User: Which surface does this antibody Fv cover on its target, an AraC-like DNA-binding protein from Bacteroidota?

Target: MHIDDIKAVYAIKSRLQLNLNEPPNIALLAKEAHMSAPKLRKLFKQTFGKGVFEYYQSTRMQEAAQLLKEKRLTVSEAGYRLGFTNLSHFSRVFEQYMGMKPKKYQSQQ

Starting design: VH: QVQLQQPGTDLVKPGASVKLSCKASGYTFTDYDMHWVKQRPGQGLEWIGNINPDIGISNQNEKFKNKATLTVDKSSSTAYMHLSSLTSEDSAVYYCAIDSFSEGYWGQGTTLTVSS VL: DIVMTQSQKFMSTSVGDRVSVTCKASQNVYGSLAWYQQKPGQSPKALIYSNNRRFSGVPDRFTGSGSGTDFTLTISDVQSEDLTEYFCEQSYGSTQTFGGGTKLEIK

This is the structural model for those sequences.
């Protein structure tokens, strides 16, 4: 893997962590990294062990868990902050990554 | 058990407004978005929008931005859809619906007829 | 908006057959695909959520499959009550959208 490719892929990772309320645009990210979309997908998965969207989604769910743990926000507020306009979708994704529904998760903290 | 109660029919004049209701029971009202769906006779389903009853924020199909306004009354566990400036194009069945984690529930629908 | 396309408006089948209804999304919907059944004069009934999970009380002859943009509802051992209309829906986008519907008819 070329050193410039490694630097570009880490920059993309950092960008995903800053924008948790918007889904990643692979074409735009590839353009910013000066590589093709297929190349970005390949190198990101090789480097971090998961695809760009999967990394983004897992990071969102870790942040959601932290917000619920702090008990400042309702489940609705946490989902909304992370860019979900469908509460059932948020709940299903959260359970996929965390093993339980967000309301139950919060009550156990 | 979950129920979404809608009036069966409503008849209105062109140019008028109507407020359609959806009374929820059998679950915690603020736990789920309330969705509204339009279906014209013999046609498919068209999503109008949803409202999060906990935070009062709605998200709507742009097509209905100037037609429909979604609200909730938490104290009565009732969702409302206000339709304005009615035309014959608004004659349809209007459903409210929630999708809980493992169960999807739809109201029986209100048949709205806009006629002179 | 994410366009949901059910390319076949009508499909002919027989009781006891296996039939597959297809749905194509204009972009990835990331696991936010549902299927509904609607009989004439009735409200839609939820069948499948999250691509392939059955709602409570839905018979196991209904199976959802697919990911990304290409989705299939498969009905094994078709019953007479299954000869009605099916819609897919995506809930990933800010505007949720339905497919145009596929009506199963007796051949």
């Amino acid at each position: 893997m070329h050193i410039d490719d490694i630097k570009a892929v880490y920059a993309i990772k950092s960008r995903l962590q800053l924008n948790l309320n918007e889904p990643p645009n692979i074409a735009l990210l590839a353009k910013e990294a000066h590589m093709s979309a297929p190349k970005l997908r390949k190198l990101f998965k090789q480097t971090f062990g998961k695809g760009v969207f999967e990394y983004y989604q897992s990071t969102r769910m870790q942040e959601a868990a932290q917000l619920l743990k702090e008990k400042r926000l309702t489940v609705s507020e946490a989902g909304y902050r992370l860019g979900f306009t469908n509460l059932s979708h948020f709940s299903r994704v959260f359970e996929q990554y965390m093993g339980m529904k967000p309301k139950k998760y919060q009550s156990q903290q | 058990q979950v129920q979404l109660q809608q009036p069966g029919t409503d008849l209105v004049k062109p140019g008028a407004s109507v407020k359609l209701s959806c009374k929820a029971s059998g679950y915690t009202f603020t736990d789920y978005d309330m969705h509204w769906v339009k279906q014209r006779p013999g046609q498919g389903l068209e999503w109008i929008g949803n409202i999060n009853p906990d935070i009062g924020i709605s998200n709507q199909n742009e097509k209905f931005k100037n037609k429909a306004t979604l609200t909730v009354d938490k104290s009565s566990s009732t969702a409302y859809m206000h339709l304005s400036s009615l035309t014959s194009e608004d004659s349809a069945v209007y459903y409210c619906a929630i999708d809980s984690f493992s169960e999807g529930y739809w109201g029986q629908g209100t048949t709205l007829t806009v006629s002179s | 908006d994410i366009v949901m396309t059910q390319s076949q408006k009508f499909m002919s089948t027989s009781v006891g057959d296996r039939v597959s209804v297809t749905c194509k999304a204009s972009q990835n919907v990331y696991g936010s695909l549902a299927w509904y059944q609607q009989k004439p004069g009735q409200s839609p009934k939820a069948l499948i959520y999250s691509n392939n999970r059955r709602f409570s009380g839905v018979p196991d002859r209904f199976t959802g499959s697919g990911s990304g943009t290409d989705f299939t509802l498969t009905i094994s051992d078709v019953q007479s009550e299954d000869l009605t209309e099916y819609f897919c829906e995506q809930s990933y986008g800010s505007t949720q959208t339905f497919g145009g519907g596929t009506k199963l008819e007796i051949k």

Expert: It covers a mostly helical patch including Phe53, Tyr80 and Leu87 through Arg92, plus loop residues such as Thr85. Structures and binding changes here are computed predictions, unconfirmed by measurement. Binder residues are marked HC or LC for heavy or light chain, numbered sequentially along each; unmarked residues are the target's. Each candidate is built on and compared with the template, the best design so far.

User: How would HC Phe101→Leu change engagement with the target?

Expert: It weakens predicted engagement. HC Phe101 rests against Glu95 and Lys101. Leucine may fill that space less well, but its pose is uncertain.

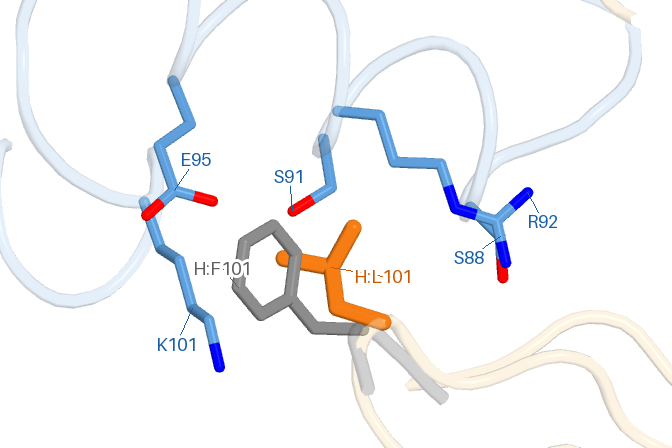
HC Phe101→Leu, old side chain gray and new orange, with target residues including Glu95 and Lys101 in blue. Only one of the repeated predictions is pictured each time, with dashes for its possible hydrogen bonds; the text goes by what most predictions agree on, which may be fewer bonds.

User: Is HC Phe101→Gln/LC Phe55→Tyr a gain or a loss?

Expert: A predicted gain, and the new template. HC Gln101 gives up Glu95 but lies against Ser88, Ser91 and Arg92, hydrogen-bonding to Lys101 and, through its backbone, Arg92. An amide plausibly suits this polar patch. LC position 55 only grazes Arg92 either way, though neither mutation is isolated.

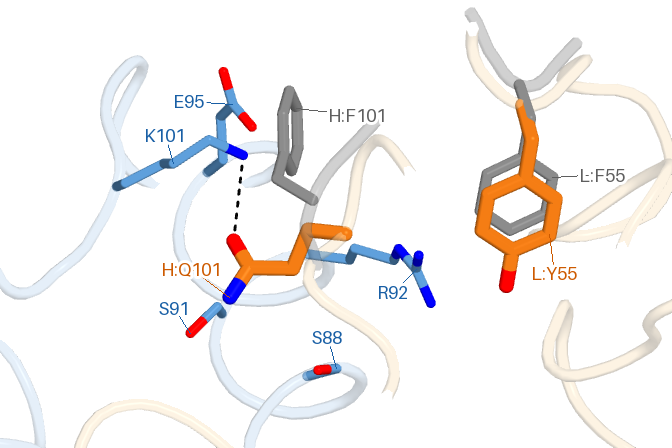
HC Phe101→Gln/LC Phe55→Tyr with Ser88, Ser91, Arg92 and Lys101.

User: Is the effect of HC Ile57→Tyr/LC Tyr30→Asn/LC Tyr55→Leu on affinity positive, negative or null?

Expert: Negative, as modelled. HC Tyr57 keeps Tyr80 and adds Thr85, but LC Asn30 scarcely reaches Phe53, and LC Leu55 has no lasting contact. Losing aromatic packing on Phe53 may outweigh the addition.

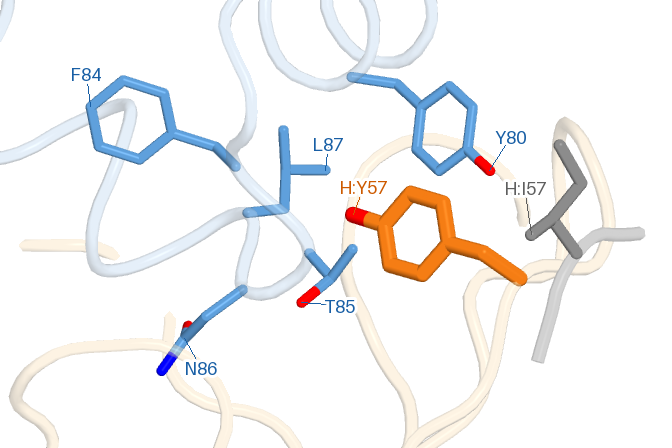
HC Ile57→Tyr with Tyr80 and Thr85.

User: What would HC Asn50→Asp/LC Tyr30→Ala/LC Tyr55→Phe do to engagement?

Expert: It greatly weakens computed engagement, leaving no reliable pose. HC Asn50 hydrogen-bonds to the Thr85 backbone, possibly as a donor, which aspartate cannot replace. LC Ala30 also lacks the ring that meets Phe53.

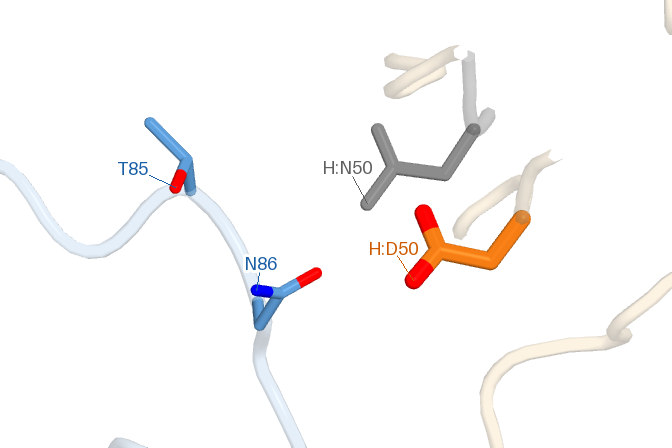
HC Asn50→Asp with Thr85 and Asn86.

User: Does binding gain or lose with HC Asn50→Tyr/LC Tyr49→Asp?

Expert: It is predicted to lose heavily, and the candidate cannot be placed confidently. HC Tyr50 may be too bulky for the backbone contact at Thr85, while LC Asp49 removes the ring lying against Arg92.

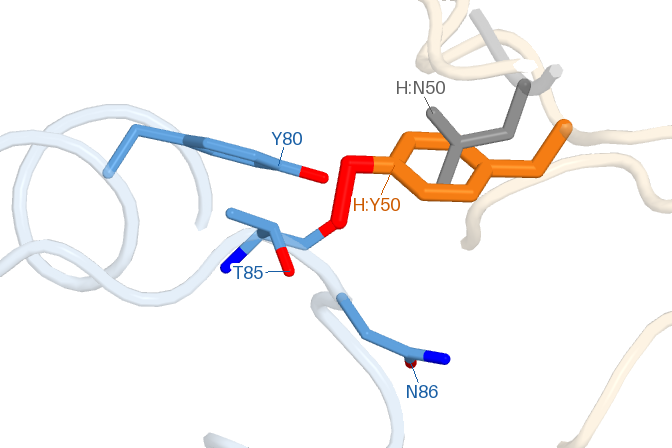
HC Asn50→Tyr with Tyr80, Thr85 and Asn86.

User: What is the effect of HC Asp33→Glu on affinity?

Expert: Strongly negative in the prediction. HC Asp33 touches Leu87 and hydrogen-bonds to its backbone. An extra methylene may fit poorly in this template, though no trustworthy pose shows how.

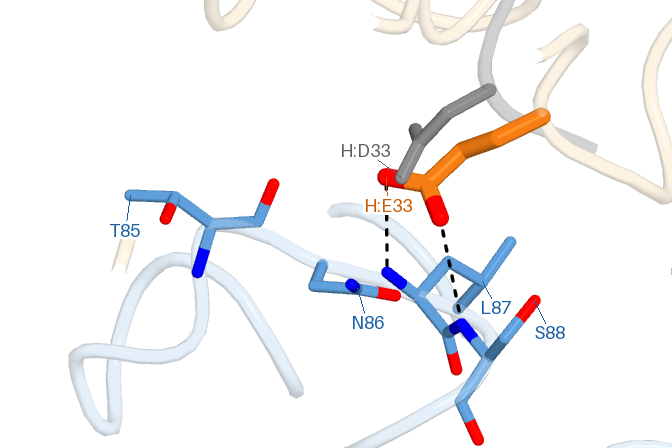
HC Asp33→Glu with Asn86 and Leu87.

User: How would HC Asp31→Glu/HC Asp33→Ile alter engagement?

Expert: Modelled engagement falls sharply, with no dependable pose. Isoleucine's side chain cannot hydrogen-bond to the Leu87 backbone, and lengthening HC Asp31 might disturb its salt bridge with Lys103.

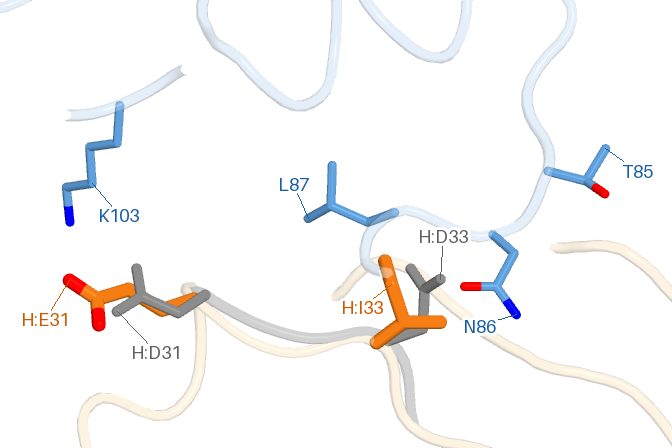
HC Asp31→Glu/HC Asp33→Ile laid onto the template's pose, with Leu87 and Lys103.

User: Is HC Tyr32→Gly/LC Ser50→Ala a gain or a loss?

Expert: A large predicted loss. The original residues only brush Ser88 and Arg92, respectively; HC Gly32 skims Leu87, and LC Ala50 holds no contact. However, HC Gln101 loses its Ser88 packing and Arg92 hydrogen bond, suggesting that the replaced residues help position it.

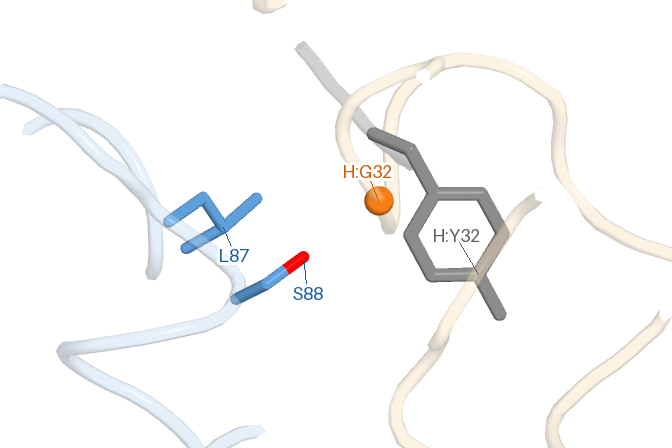
HC Tyr32→Gly with Leu87 and Ser88.

User: Is HC Asp99→Tyr/LC Tyr55→Gln positive, negative or null for affinity?

Expert: Strongly negative by computation, with the pose unresolved. HC Asp99 sits against Ser88, bonds to it through the backbone and forms a salt bridge with Arg92. Trading that charge for a bulky ring probably matters more than changing the faint contact of LC Tyr55.

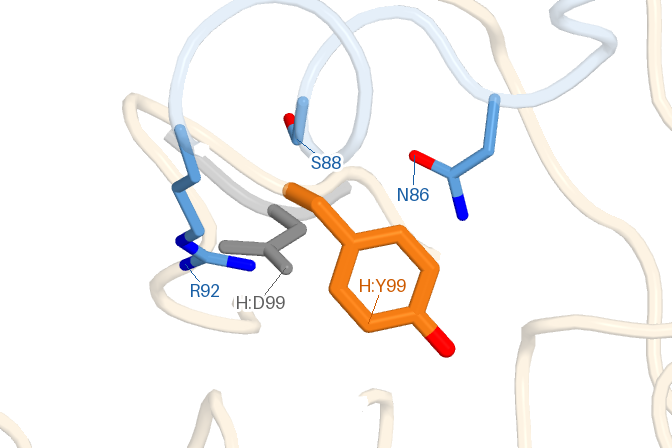
HC Asp99→Tyr laid onto the template's pose, with Ser88 and Arg92.

User: How does engagement respond to HC Asp54→Gly/LC Ser94→Val?

Expert: It is expected to weaken. HC Gly54 forfeits hydrogen bonds to Thr74 and Ser76, and neighbouring HC Ile55 leaves Tyr80, perhaps because the loop loosens. LC position 94 stays in marginal contact with Thr85.

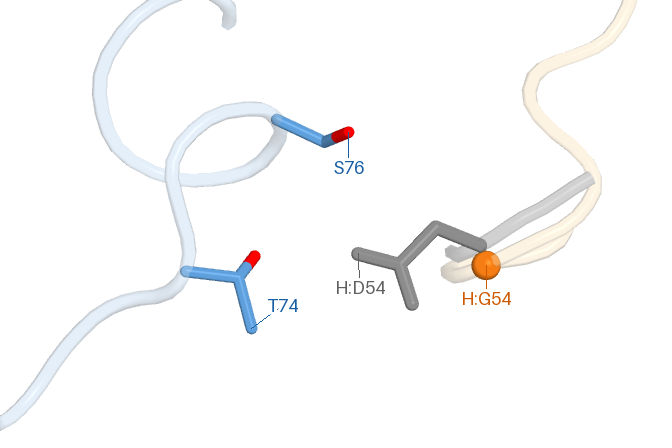
HC Asp54→Gly with Thr74 and Ser76.

User: Does LC Tyr92→Ala bring a gain or a loss?

Expert: A computed gain, so it becomes the template. Its Phe53 packing disappears, and alanine just brushes His89. LC Ser91 now meets Asn86, while LC Ser32 loses a hydrogen bond to His89. These contacts do not readily explain the improvement.

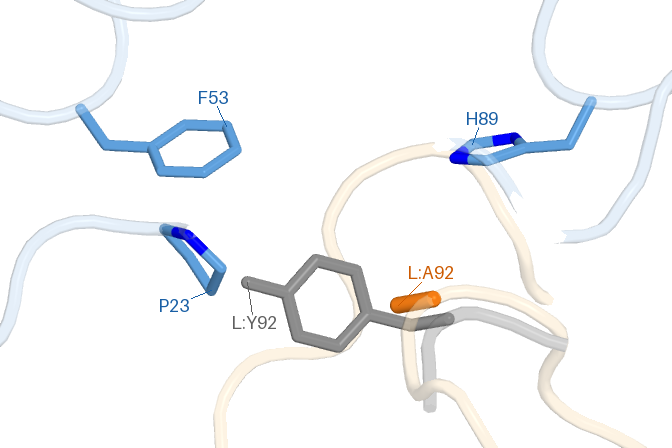
LC Tyr92→Ala with Pro23, Phe53 and His89.

User: What effect does LC Asn51→Asp have on affinity?

Expert: About null, as predicted, so the template stays. Neither residue makes sustained contact with the target, which probably leaves the added charge little to act on.

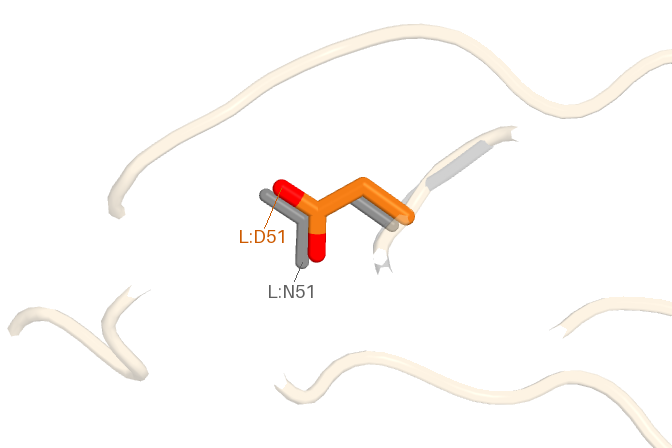
LC Asn51→Asp, with no target residue near enough to draw.

User: How would LC Ser91→Ile change engagement?

Expert: Predicted engagement is essentially unchanged, and the mutation is not kept. Packing shifts from Asn86 to His89, apparently an even trade.

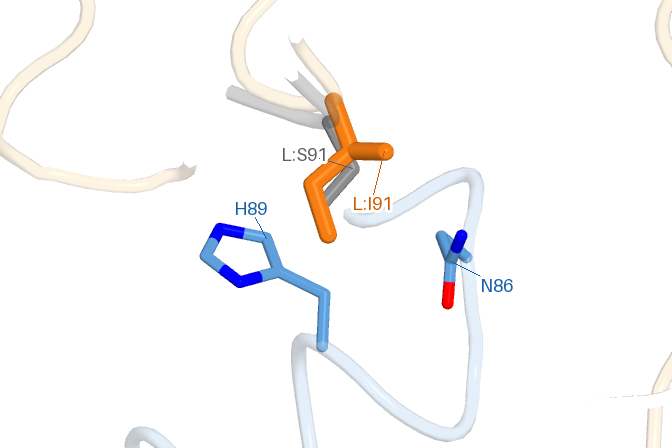
LC Ser91→Ile with Asn86 and His89.

User: Is HC Asp33→Glu/HC Ile57→Phe a gain or a loss?

Expert: A modelled gain, and both carry forward. HC Glu33 keeps the Leu87 contacts, reaches Asn86 and hydrogen-bonds to Tyr80. HC Phe57 maintains packing on Tyr80, which also gains a bond from HC Asn52. LC Asn28 picks up Phe53 and LC Tyr30 picks up Pro23, although HC Asp31 loses its salt bridge and HC Asp54 its hydrogen bonds.

Glutamate alone fares very badly in the earlier template, so it seems to depend on context, perhaps HC Phe57, LC Ala92 or both.

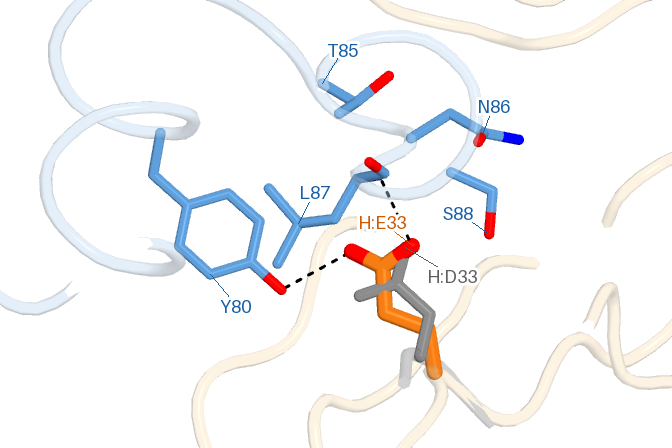
HC Asp33→Glu with Tyr80, Asn86 and Leu87.

User: Is LC Asn28→Asp/LC Tyr55→Trp positive, negative or null?

Expert: Negative for predicted affinity. LC Trp55 settles against Arg92, but HC Gln101 loses its packing there, suggesting competition. LC Asp28 drops Phe53, and LC Tyr30 leaves Pro23 and Tyr56.

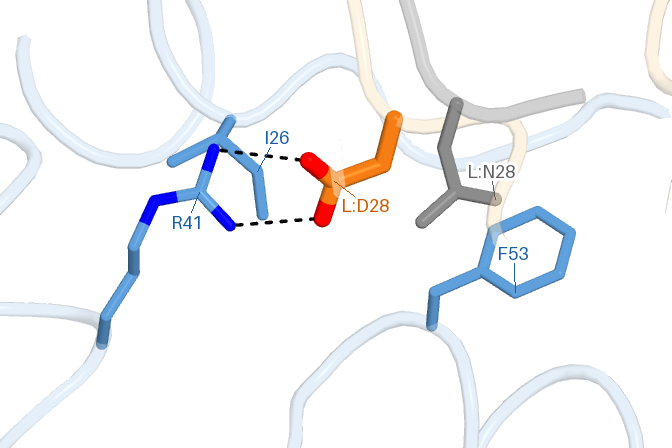
LC Asn28→Asp with Ile26, Arg41 and Phe53.

User: What does LC Ser91→Ile do to engagement on this template?

Expert: It weakens modelled engagement. Packing again moves from Asn86 to His89, but now LC Asn28 loses Phe53 and LC Tyr30 loses Pro23 and Tyr56. Those side effects may explain why the same trade is no longer neutral.

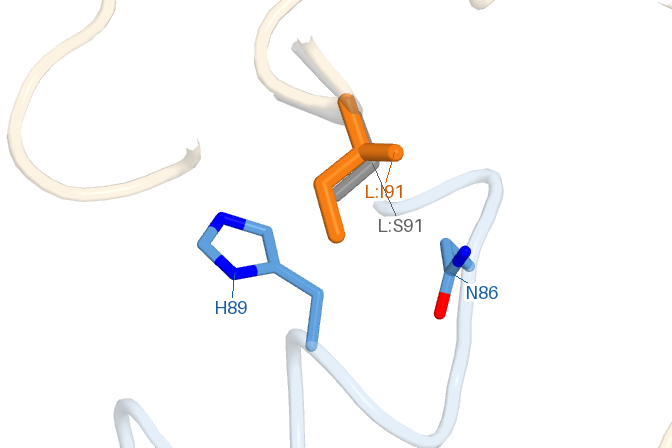
LC Ser91→Ile beside Asn86 and His89.

User: Does binding gain or lose with HC Asn59→Tyr/LC Tyr49→Arg/LC Ser50→Gly?

Expert: A large loss is predicted, without a credible pose. HC Asn59 normally meets Thr85, where tyrosine may crowd, and LC Arg49 would put positive charge beside Arg92. LC Gly50 could add flexibility, but the contributions cannot be separated.

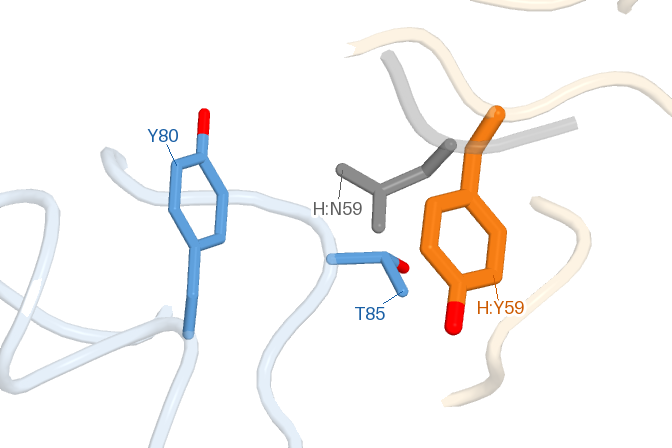
HC Asn59→Tyr with Tyr80 and Thr85.

User: What is the effect of LC Ser91→Val/LC Ala92→Phe/LC Ser94→Ala on affinity?

Expert: Positive, as computed, making this the template. LC Val91 trades Asn86 for His89, LC Phe92 covers Pro23 and Phe53, and LC Ala94 keeps a backbone hydrogen bond to Thr85. LC Ser32 regains its His89 bond. LC Asn28 and LC Tyr30 lose the same contacts as with LC Ile91, but here the new ring may compensate. No single mutation can take the credit.

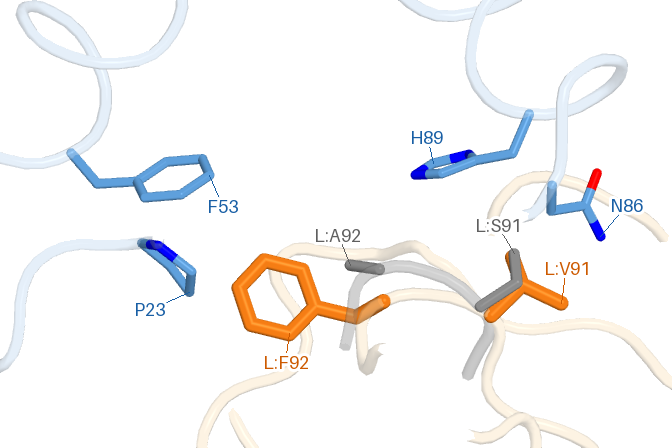
LC Ser91→Val/LC Ala92→Phe with Pro23, Phe53, Asn86 and His89.

User: Which design is best overall?

Expert: That latest candidate, predicted to bind far better than the start: VH: QVQLQQPGTDLVKPGASVKLSCKASGYTFTDYEMHWVKQRPGQGLEWIGNINPDIGFSNQNEKFKNKATLTVDKSSSTAYMHLSSLTSEDSAVYYCAIDSQSEGYWGQGTTLTVSS VL: DIVMTQSQKFMSTSVGDRVSVTCKASQNVYGSLAWYQQKPGQSPKALIYSNNRRYSGVPDRFTGSGSGTDFTLTISDVQSEDLTEYFCEQVFGATQTFGGGTKLEIK

It carries HC Asp33→Glu/HC Ile57→Phe/HC Phe101→Gln and LC Phe55→Tyr/LC Ser91→Val/LC Tyr92→Phe/LC Ser94→Ala.

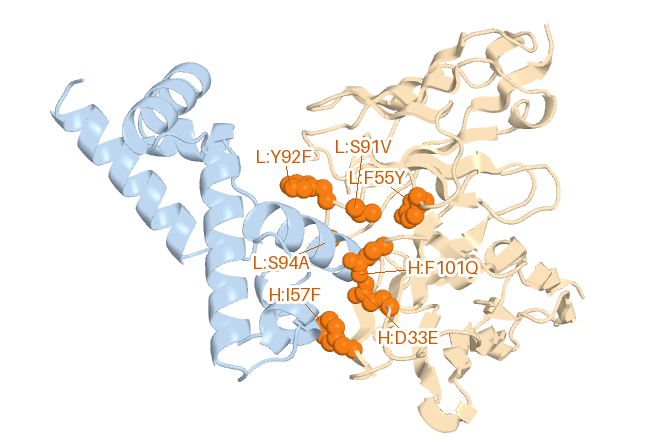
The final complex, target pale blue and binder pale orange, with side chains differing from the start as orange spheres.

User: What does this target want from a binder?

Expert: The predictions favor a polar centre flanked by hydrophobic packing. The backbone at Thr85 and Leu87 takes hydrogen bonds from an amide at HC 50 and an acid at HC 33. The helix bearing Ser88 and Arg92 suits acidic HC Asp99, polar HC Gln101 and aromatic LC Tyr49. On one flank, Tyr80 takes packing from HC Ile55 and HC Phe57, plus bonds from HC Glu33 and HC Asn52. On the other, rings at LC 30 and LC 92 cover Phe53, with compact LC Val91 against His89.

They disfavor candidates that remove central hydrogen bonds or charge, add bulk at HC 50 or HC 59, or put glycine at HC 32 or HC 54, although that evidence comes from combined mutations. HC 33, LC 91 and LC 92 are best judged with their neighbours, since the favored side chain appears to shift with the template.